# Mutating a nanobody against a phasin domain-containing protein

The target is a phasin domain-containing protein from Arhodomonas aquaeolei.

Target sequence: METGPETPSMPRPDWSAMLTPQRELMEAWLGFAEQLTRLHMDTMRRCMELALEETRCMMAVHDERSLQDYWQHQRGFLEELDTTIGQELQGVRSLGERLAREVTHTAPAGEGETRANDAA

Starting nanobody binder, numbered sequentially rather than by an antibody scheme: QVQLVESGGGLVQAGGSLRLSCAASESISSLHAVGWFRQAPGPEREFVATINVEDDSTYYRNSVKGRFTISRDNAKNTVYLQMNNMKPEDTAVYYCAAQLNPGLFYPGSIDYWGQGTQVTVSS

The predicted pose of the binder on its target:
């Protein structure tokens, strides 16, 4: 019943050494996911704050003077929104570059580990 | 805990240059991001520039891109804002700001503020 002929007489594997690259890749991915989630939630919170402030500004319009104030506020609102989105995009890029570096340093040798970053 | 001290403010003519320094009382490597806000006469501090301490990536307000440069010197625990081709609209009190944890760089996320330094651009 045992199909032992195909079970090679392998040395007893060091499970921690065999699993260490997989664990490091998983940890890198989890760290990336956690930070990306935090970044997206911060962005969502900030965008909601800006939207609520914009709504309050619109509700304050009741005459021609307050309408002029509202129009002048719009440039500032757009600048804050642009800053928020730009920082989000830069943050995503930075997180992606960090993950890529962690993955390439963890990847098994045999795929051109002669890159310049290995040179001192 | 972390104290931020700005210096380098003053009067400059339009088209001139000025460099602000922000010295931290502790290593800036313990921070996530450091940057600058400014407040003109009026209600709100506006974002100017930030540098991520972990990867040195930078982000600038659109109106200052190409004119302002943020950099850091870990050995001196100092962040610099080099302001070139200054315009009267850049007149404001400039505040150094620091953030401990990852996230967007805006006034609500700042953990430490400096005292502010006045920058005045005459036309």

All structures and outcomes here are computed predictions, and none has been confirmed by experiment.

## G103D

Problem: Would the G103D variant be preferred over the starting design, the first baseline?

Solution: No; predicted binding is about equal, so the baseline stays. Gly103, in the binder's CDR3 loop, only grazes target Asp42. Aspartate forms a salt bridge with target Arg38 but also sits near the negative Asp42, so attraction and repulsion may cancel.

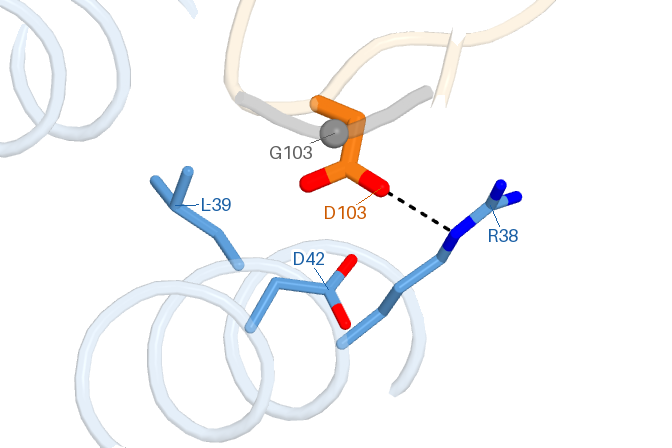
G103D, with the old residue in gray, the new one in orange and target Arg38, Leu39 and Asp42 in blue. The close-ups each come from a single predicted structure, whose polar contacts are dashed; the text goes by what most predictions agree on, which may be fewer bonds.

## S57H, Y59T and N101E

Problem: What is the verdict on S57H, Y59T and N101E?

Solution: Detrimental to predicted binding, and not adopted. In the baseline's CDR2, Tyr59 lies against target Thr83, Gly86 and Gln87, and Ser57 skims target Gln90 and Ser94. Binder Asn101 makes no consistent contact. The variant cannot be placed reliably on the target; losing the tyrosine ring may matter, but no mutation is isolated.

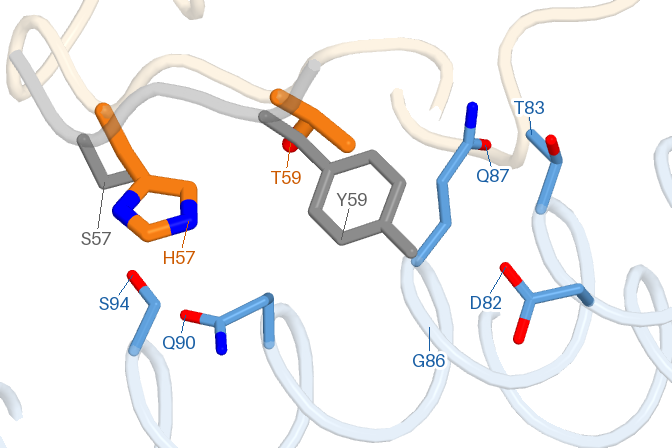
Y59T and S57H near target Thr83, Gly86, Gln87, Gln90 and Ser94.

## E54I and P102T

Problem: May I ask whether E54I with P102T is good or bad news for binding?

Solution: Neither, by prediction, and the baseline stands. Isoleucine removes the salt bridge from binder Glu54 to target Arg98, which suggests that this bridge is dispensable. Binder Pro102 brushes target Arg38, and threonine makes similarly faint contact with Gln35 and Arg38.

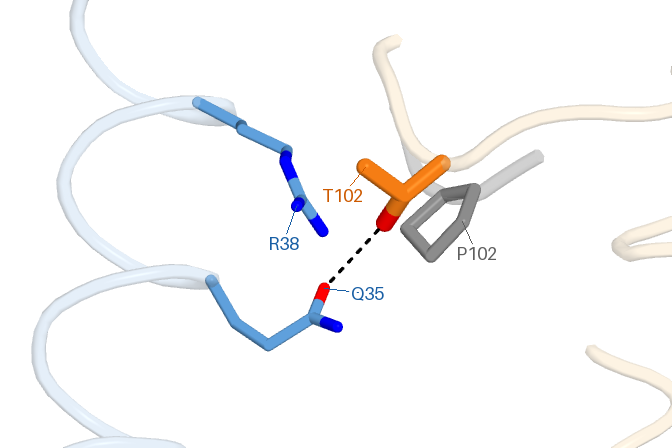
P102T beside target Gln35 and Arg38.

## N101G, L104Y and F105N

Problem: How do N101G, L104Y and F105N look for binding?

Solution: Poor; predicted binding deteriorates sharply. In the baseline, Asn101 has no stable partner, but Leu104 nestles among target Leu39, Asp42, Thr43, Arg46 and Gln87, and the Phe105 backbone hydrogen-bonds to Gln87. Tyrosine may be too bulky for the leucine's site, though the variant yields no trustworthy pose to check.

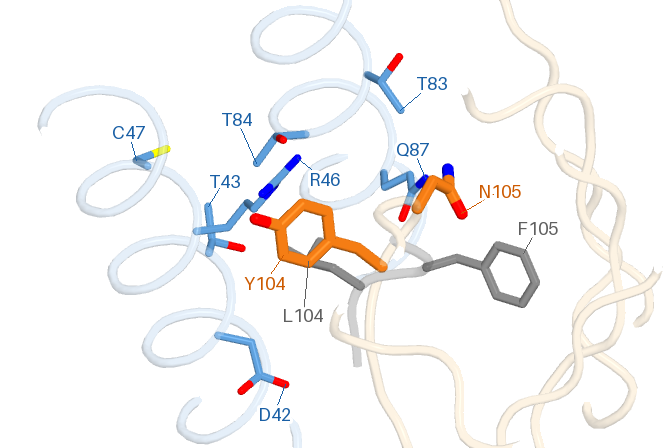
L104Y and F105N laid onto the earlier design's pose, near target Asp42, Thr43, Arg46 and Gln87.

## Y59Q and F105V

Problem: Y59Q with F105V: keep or toss?

Solution: Toss; modelled binding worsens. The binder gives up the Tyr59 ring that covers target Thr83, Gly86 and Gln87, and valine may shift the backbone through which Phe105 holds Gln87. Either could contribute, but the variant's placement is too uncertain to reveal new contacts.

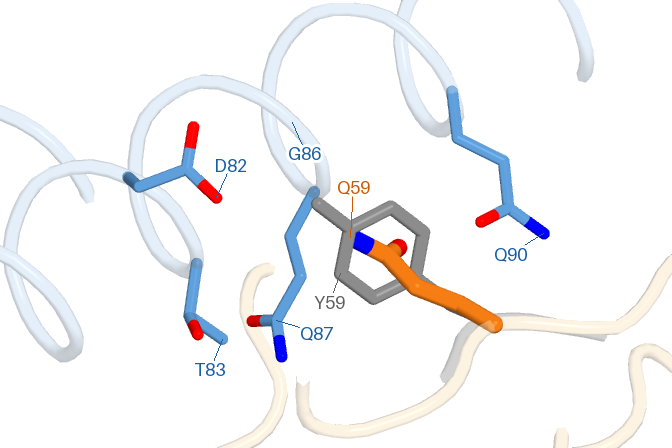
Y59Q with target Thr83, Gly86, Gln87 and Gln90.

## L104I

Problem: Would the L104I variant engage the target better than the baseline?

Solution: No; neither is expected to bind better, so leucine remains. Isoleucine still rests against target Arg46 and Gln87. It trades packing with Leu39, Asp42 and Thr43 for packing with Thr84 and a backbone hydrogen bond to Asp42. The site seems to tolerate another aliphatic side chain of the same size.

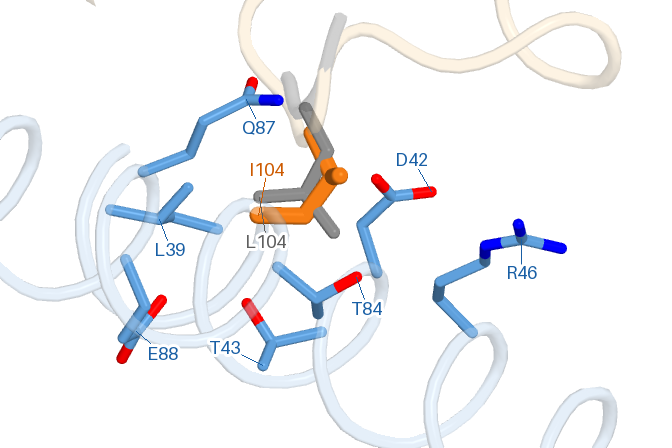
L104I among target Leu39, Asp42, Arg46, Thr84 and Gln87.

## Y106F

Problem: What is the verdict on Y106F?

Solution: Beneficial for predicted binding, and it becomes the baseline. Binder Tyr106 leans on target Arg46, whereas phenylalanine spreads across Asp42, Arg45 and Arg46. Without its hydroxyl, the ring probably settles more snugly against the carbon-bearing parts of these charged side chains. Elsewhere, binder Arg61 gains a salt bridge to target Glu80, although binder Glu46 nears that same negative charge and Leu104 leaves target Thr43.

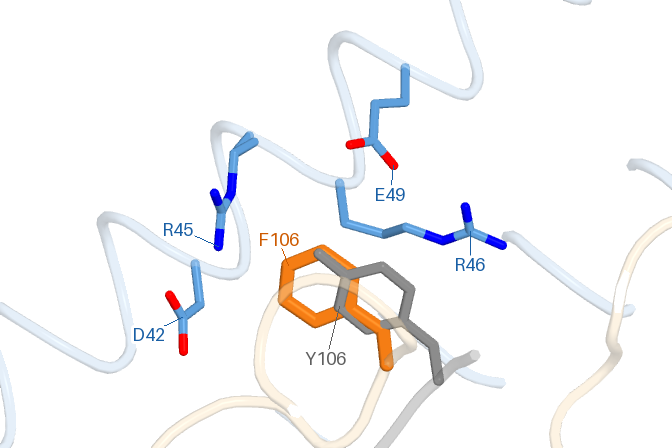
Y106F with target Asp42, Arg45, Arg46 and Glu49.

## Y59W and L104E

Problem: May I ask what news Y59W with L104E brings for binding?

Solution: Very bad news, by prediction. In the baseline, Tyr59 covers target Gly86 and Gln87, while Leu104 fits against Asp42, Arg46 and Gln87 and hydrogen-bonds to Asp42 through its backbone. No dependable pose emerges for the variant. Burying glutamate beside Asp42 is plausibly costly, but the larger tryptophan may share the blame.

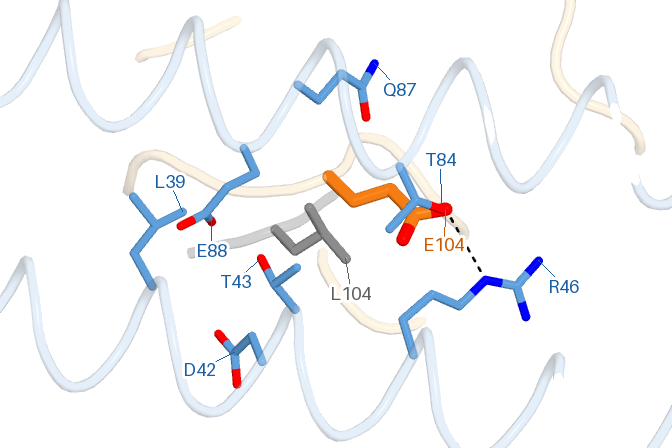
L104E among target Leu39, Asp42, Arg46 and Gln87.

## F106H

Problem: How does F106H look for binding?

Solution: Poor; computed binding weakens. Histidine hydrogen-bonds to target Asp42 but loses phenylalanine's packing across Asp42, Arg45 and Arg46. Binder Arg61 also loses its bridge to target Glu80, while Ser57 gains a hydrogen bond to target Ser94. Broad ring contact appears to be worth more here than these polar bonds.

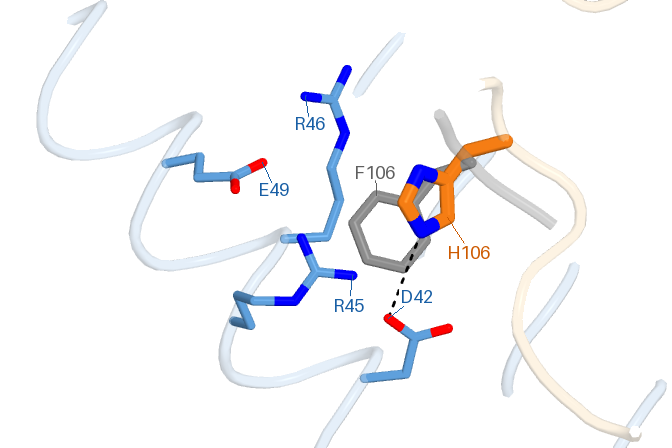
F106H beside target Asp42, Arg45 and Arg46.

## L31F and F106Y

Problem: L31F with F106Y: keep or toss?

Solution: Toss; predicted binding worsens. Binder position 31, in CDR1, makes no lasting contact with either side chain. The restored Tyr106 hydrogen-bonds to target Arg45 but packs only against Arg46, and the bridge from binder Arg61 to target Glu80 disappears. Given the result for Y106F alone, the reversal is the likely cause.

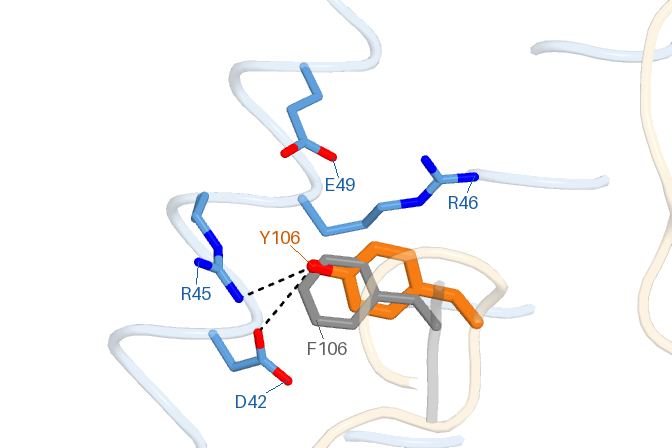
F106Y beside target Asp42, Arg45 and Arg46.

## P102D and F106E

Problem: Would a variant with P102D and F106E be preferred over the baseline?

Solution: No, the baseline is predicted to bind better. Binder position 102 swaps contact with target Gln35 for packing and a salt bridge with Arg38. Glu106 bridges to target Arg45, but sacrifices the ring's packing and approaches the negative Asp42. The new charge pairs apparently do not repay those costs.

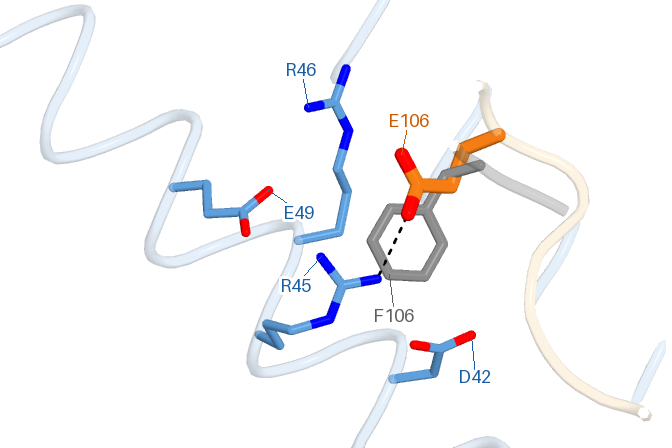
F106E with target Asp42, Arg45, Arg46 and Glu49.

## D55N, P102I and G103R

Problem: What is the verdict on D55N, P102I and G103R?

Solution: Beneficial for modelled binding, and all three enter the baseline. Binder Asp55 hydrogen-bonds to target Ser94 but lies near the like-charged Glu97; neutral asparagine bonds to Glu97 instead. Where Pro102 meets target Gln35, isoleucine reaches a helical patch of Gly91, Ser94, Leu95 and Arg98. Arg103 replaces glycine's faint touch with packing against target Arg38 and Asp42 and a salt bridge to Asp42, despite Arg38's positive charge.

Binder Asn52 also gains a hydrogen bond to target Ser94, and binder Glu54 a salt bridge to target Arg101. Fuller packing and better charge matching may both help, but the credit cannot be divided.

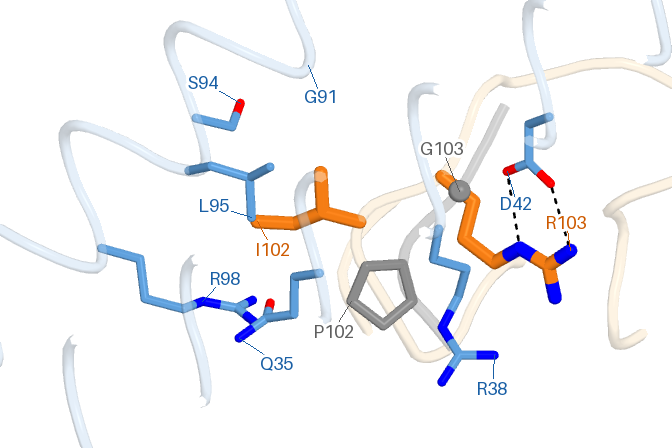
P102I and G103R with target Arg38, Asp42, Gly91, Ser94, Leu95 and Arg98.

## L104Q and F105T

Problem: May I ask whether L104Q with F105T is good or bad news?

Solution: Bad news; predicted binding falls steeply. The baseline's Leu104 sits against target Asp42, Arg46 and Gln87, and the backbones of Leu104 and Phe105 bond to Asp42 and Gln87 respectively. Making both side chains polar may undo a hydrophobic anchor, although the variant has no reliable placement to confirm this.

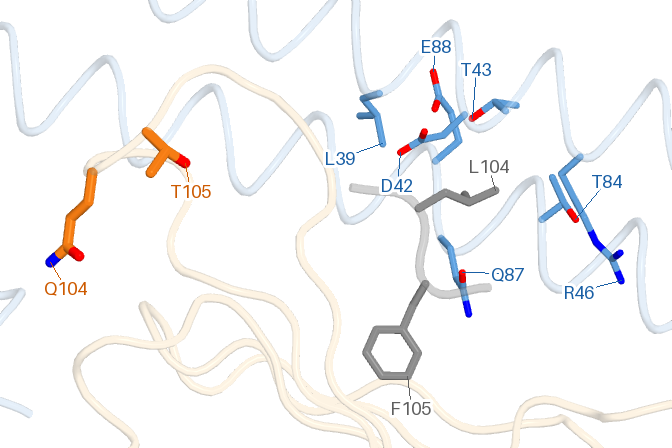
L104Q and F105T laid onto the earlier design's pose, near target Asp42, Arg46 and Gln87.

## L104V and G108R

Problem: How do L104V and G108R look for binding?

Solution: Poor; binding is expected to weaken. Val104 keeps the backbone bond to target Asp42 and picks up Thr43, but no longer reaches Arg46. Binder Gly108 hardly meets target Arg45, whereas arginine presses against that like charge while bridging to Glu49. A shorter anchor, repulsion or both may outweigh the bridge and a new backbone bond from binder Thr58 to target Gln90.

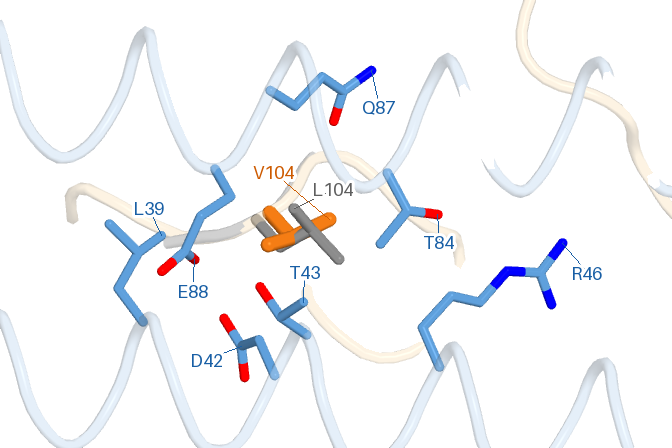
L104V among target Asp42, Thr43, Arg46 and Gln87.

## N55A, Y59W and R103E

Problem: N55A, Y59W and R103E: keep or toss?

Solution: Toss; predicted binding is far worse. Ala55 loses the hydrogen bond to target Glu97, and Trp59 retains contact with target Gly86 but not Gln87. Glu103 turns the salt bridge with target Asp42 into a meeting of like charges. Binder Leu104 loses its backbone bond to Asp42, and Phe106 its packing there, so repulsion may be unsettling the loop, though the other mutations could contribute.

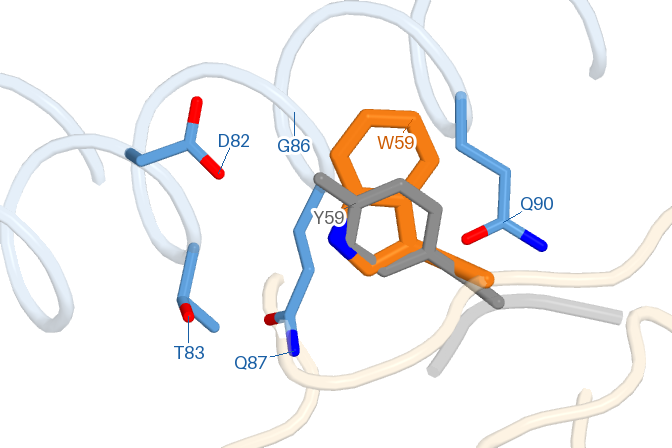
Y59W with target Thr83, Gly86, Gln87 and Gln90.

## I102V, R103H and G108D

Problem: Would a variant with I102V, R103H and G108D be preferred over the baseline?

Solution: No, the baseline has better computed binding. Val102 keeps target Gly91 and Leu95 and adds Leu39, but loses Ser94 and Arg98. His103 offers target Asp42 a hydrogen bond in place of a salt bridge, and binder Phe106 slips off Asp42. Asp108, unlike glycine, bridges to target Arg45 but lies near the negative Glu49. A looser hold around Asp42 is one possible explanation.

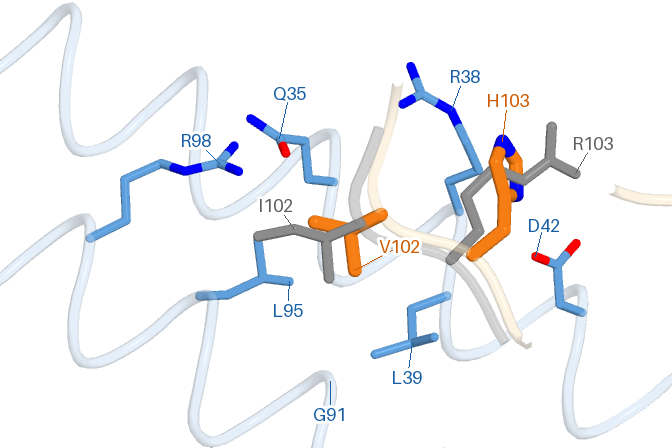
I102V and R103H with target Arg38, Leu39, Asp42, Gly91 and Leu95.

## N101Q and I102F

Problem: What is the verdict on N101Q with I102F?

Solution: Beneficial for predicted binding, and both are kept. Binder position 101 goes from no regular contact to grazing target Arg38. Phe102 keeps target Gly91 and Leu95 and exchanges Ser94 and Arg98 for Leu39, which binder Leu104 now also meets. The binder's Thr58 backbone gains a hydrogen bond to target Gln90, while Asn52, Glu54 and Asn55 lose their polar links to target Ser94, Arg101 and Glu97. The ring may fill this nonpolar patch better than isoleucine or valine, but its effect is not isolated.

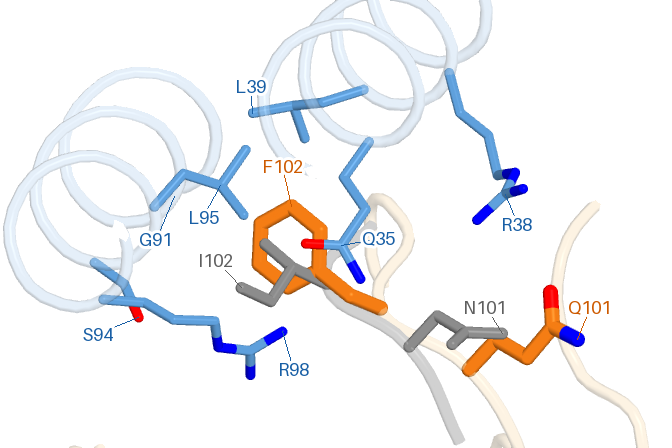
I102F and N101Q with target Arg38, Leu39, Gly91 and Leu95.

## The resulting design and what the target wants

Best design: QVQLVESGGGLVQAGGSLRLSCAASESISSLHAVGWFRQAPGPEREFVATINVENDSTYYRNSVKGRFTISRDNAKNTVYLQMNNMKPEDTAVYYCAAQLQFRLFFPGSIDYWGQGTQVTVSS

It carries D55N, N101Q, P102F, G103R and Y106F and is predicted to bind far better than the start, with moderate confidence in the modelled interface.

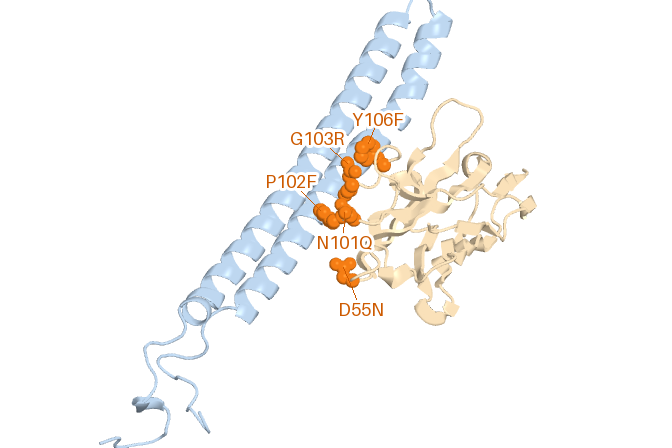
The final complex, with the target in pale blue, the binder in pale orange and side chains that differ from the start as orange spheres.

The predictions favor a largely hydrophobic CDR3 laid against the target's helices. Binder Phe102 covers target Leu39, Gly91 and Leu95, and the positive Arg103 pairs with target Asp42, though both arrive alongside other mutations. Position 104 suits leucine or isoleucine, the Phe105 backbone holds target Gln87, and position 106 does best with a nonpolar ring across target Asp42, Arg45 and Arg46.

Outside CDR3, the favored design keeps Tyr59 against target Gly86, Gln87 and Gln90, with framework Phe47 on target Thr83 and Arg61 paired with target Glu79 and Glu80.

The predictions disfavor more polar residues at binder position 106. They also disfavor every combination tried that replaces Tyr59 or Phe105 or puts a polar side chain at 104. Acidic residues near target Asp42 bring no predicted gain even when they reach a neighboring arginine, and a new salt bridge or hydrogen bond appears to be a poor trade for lost packing.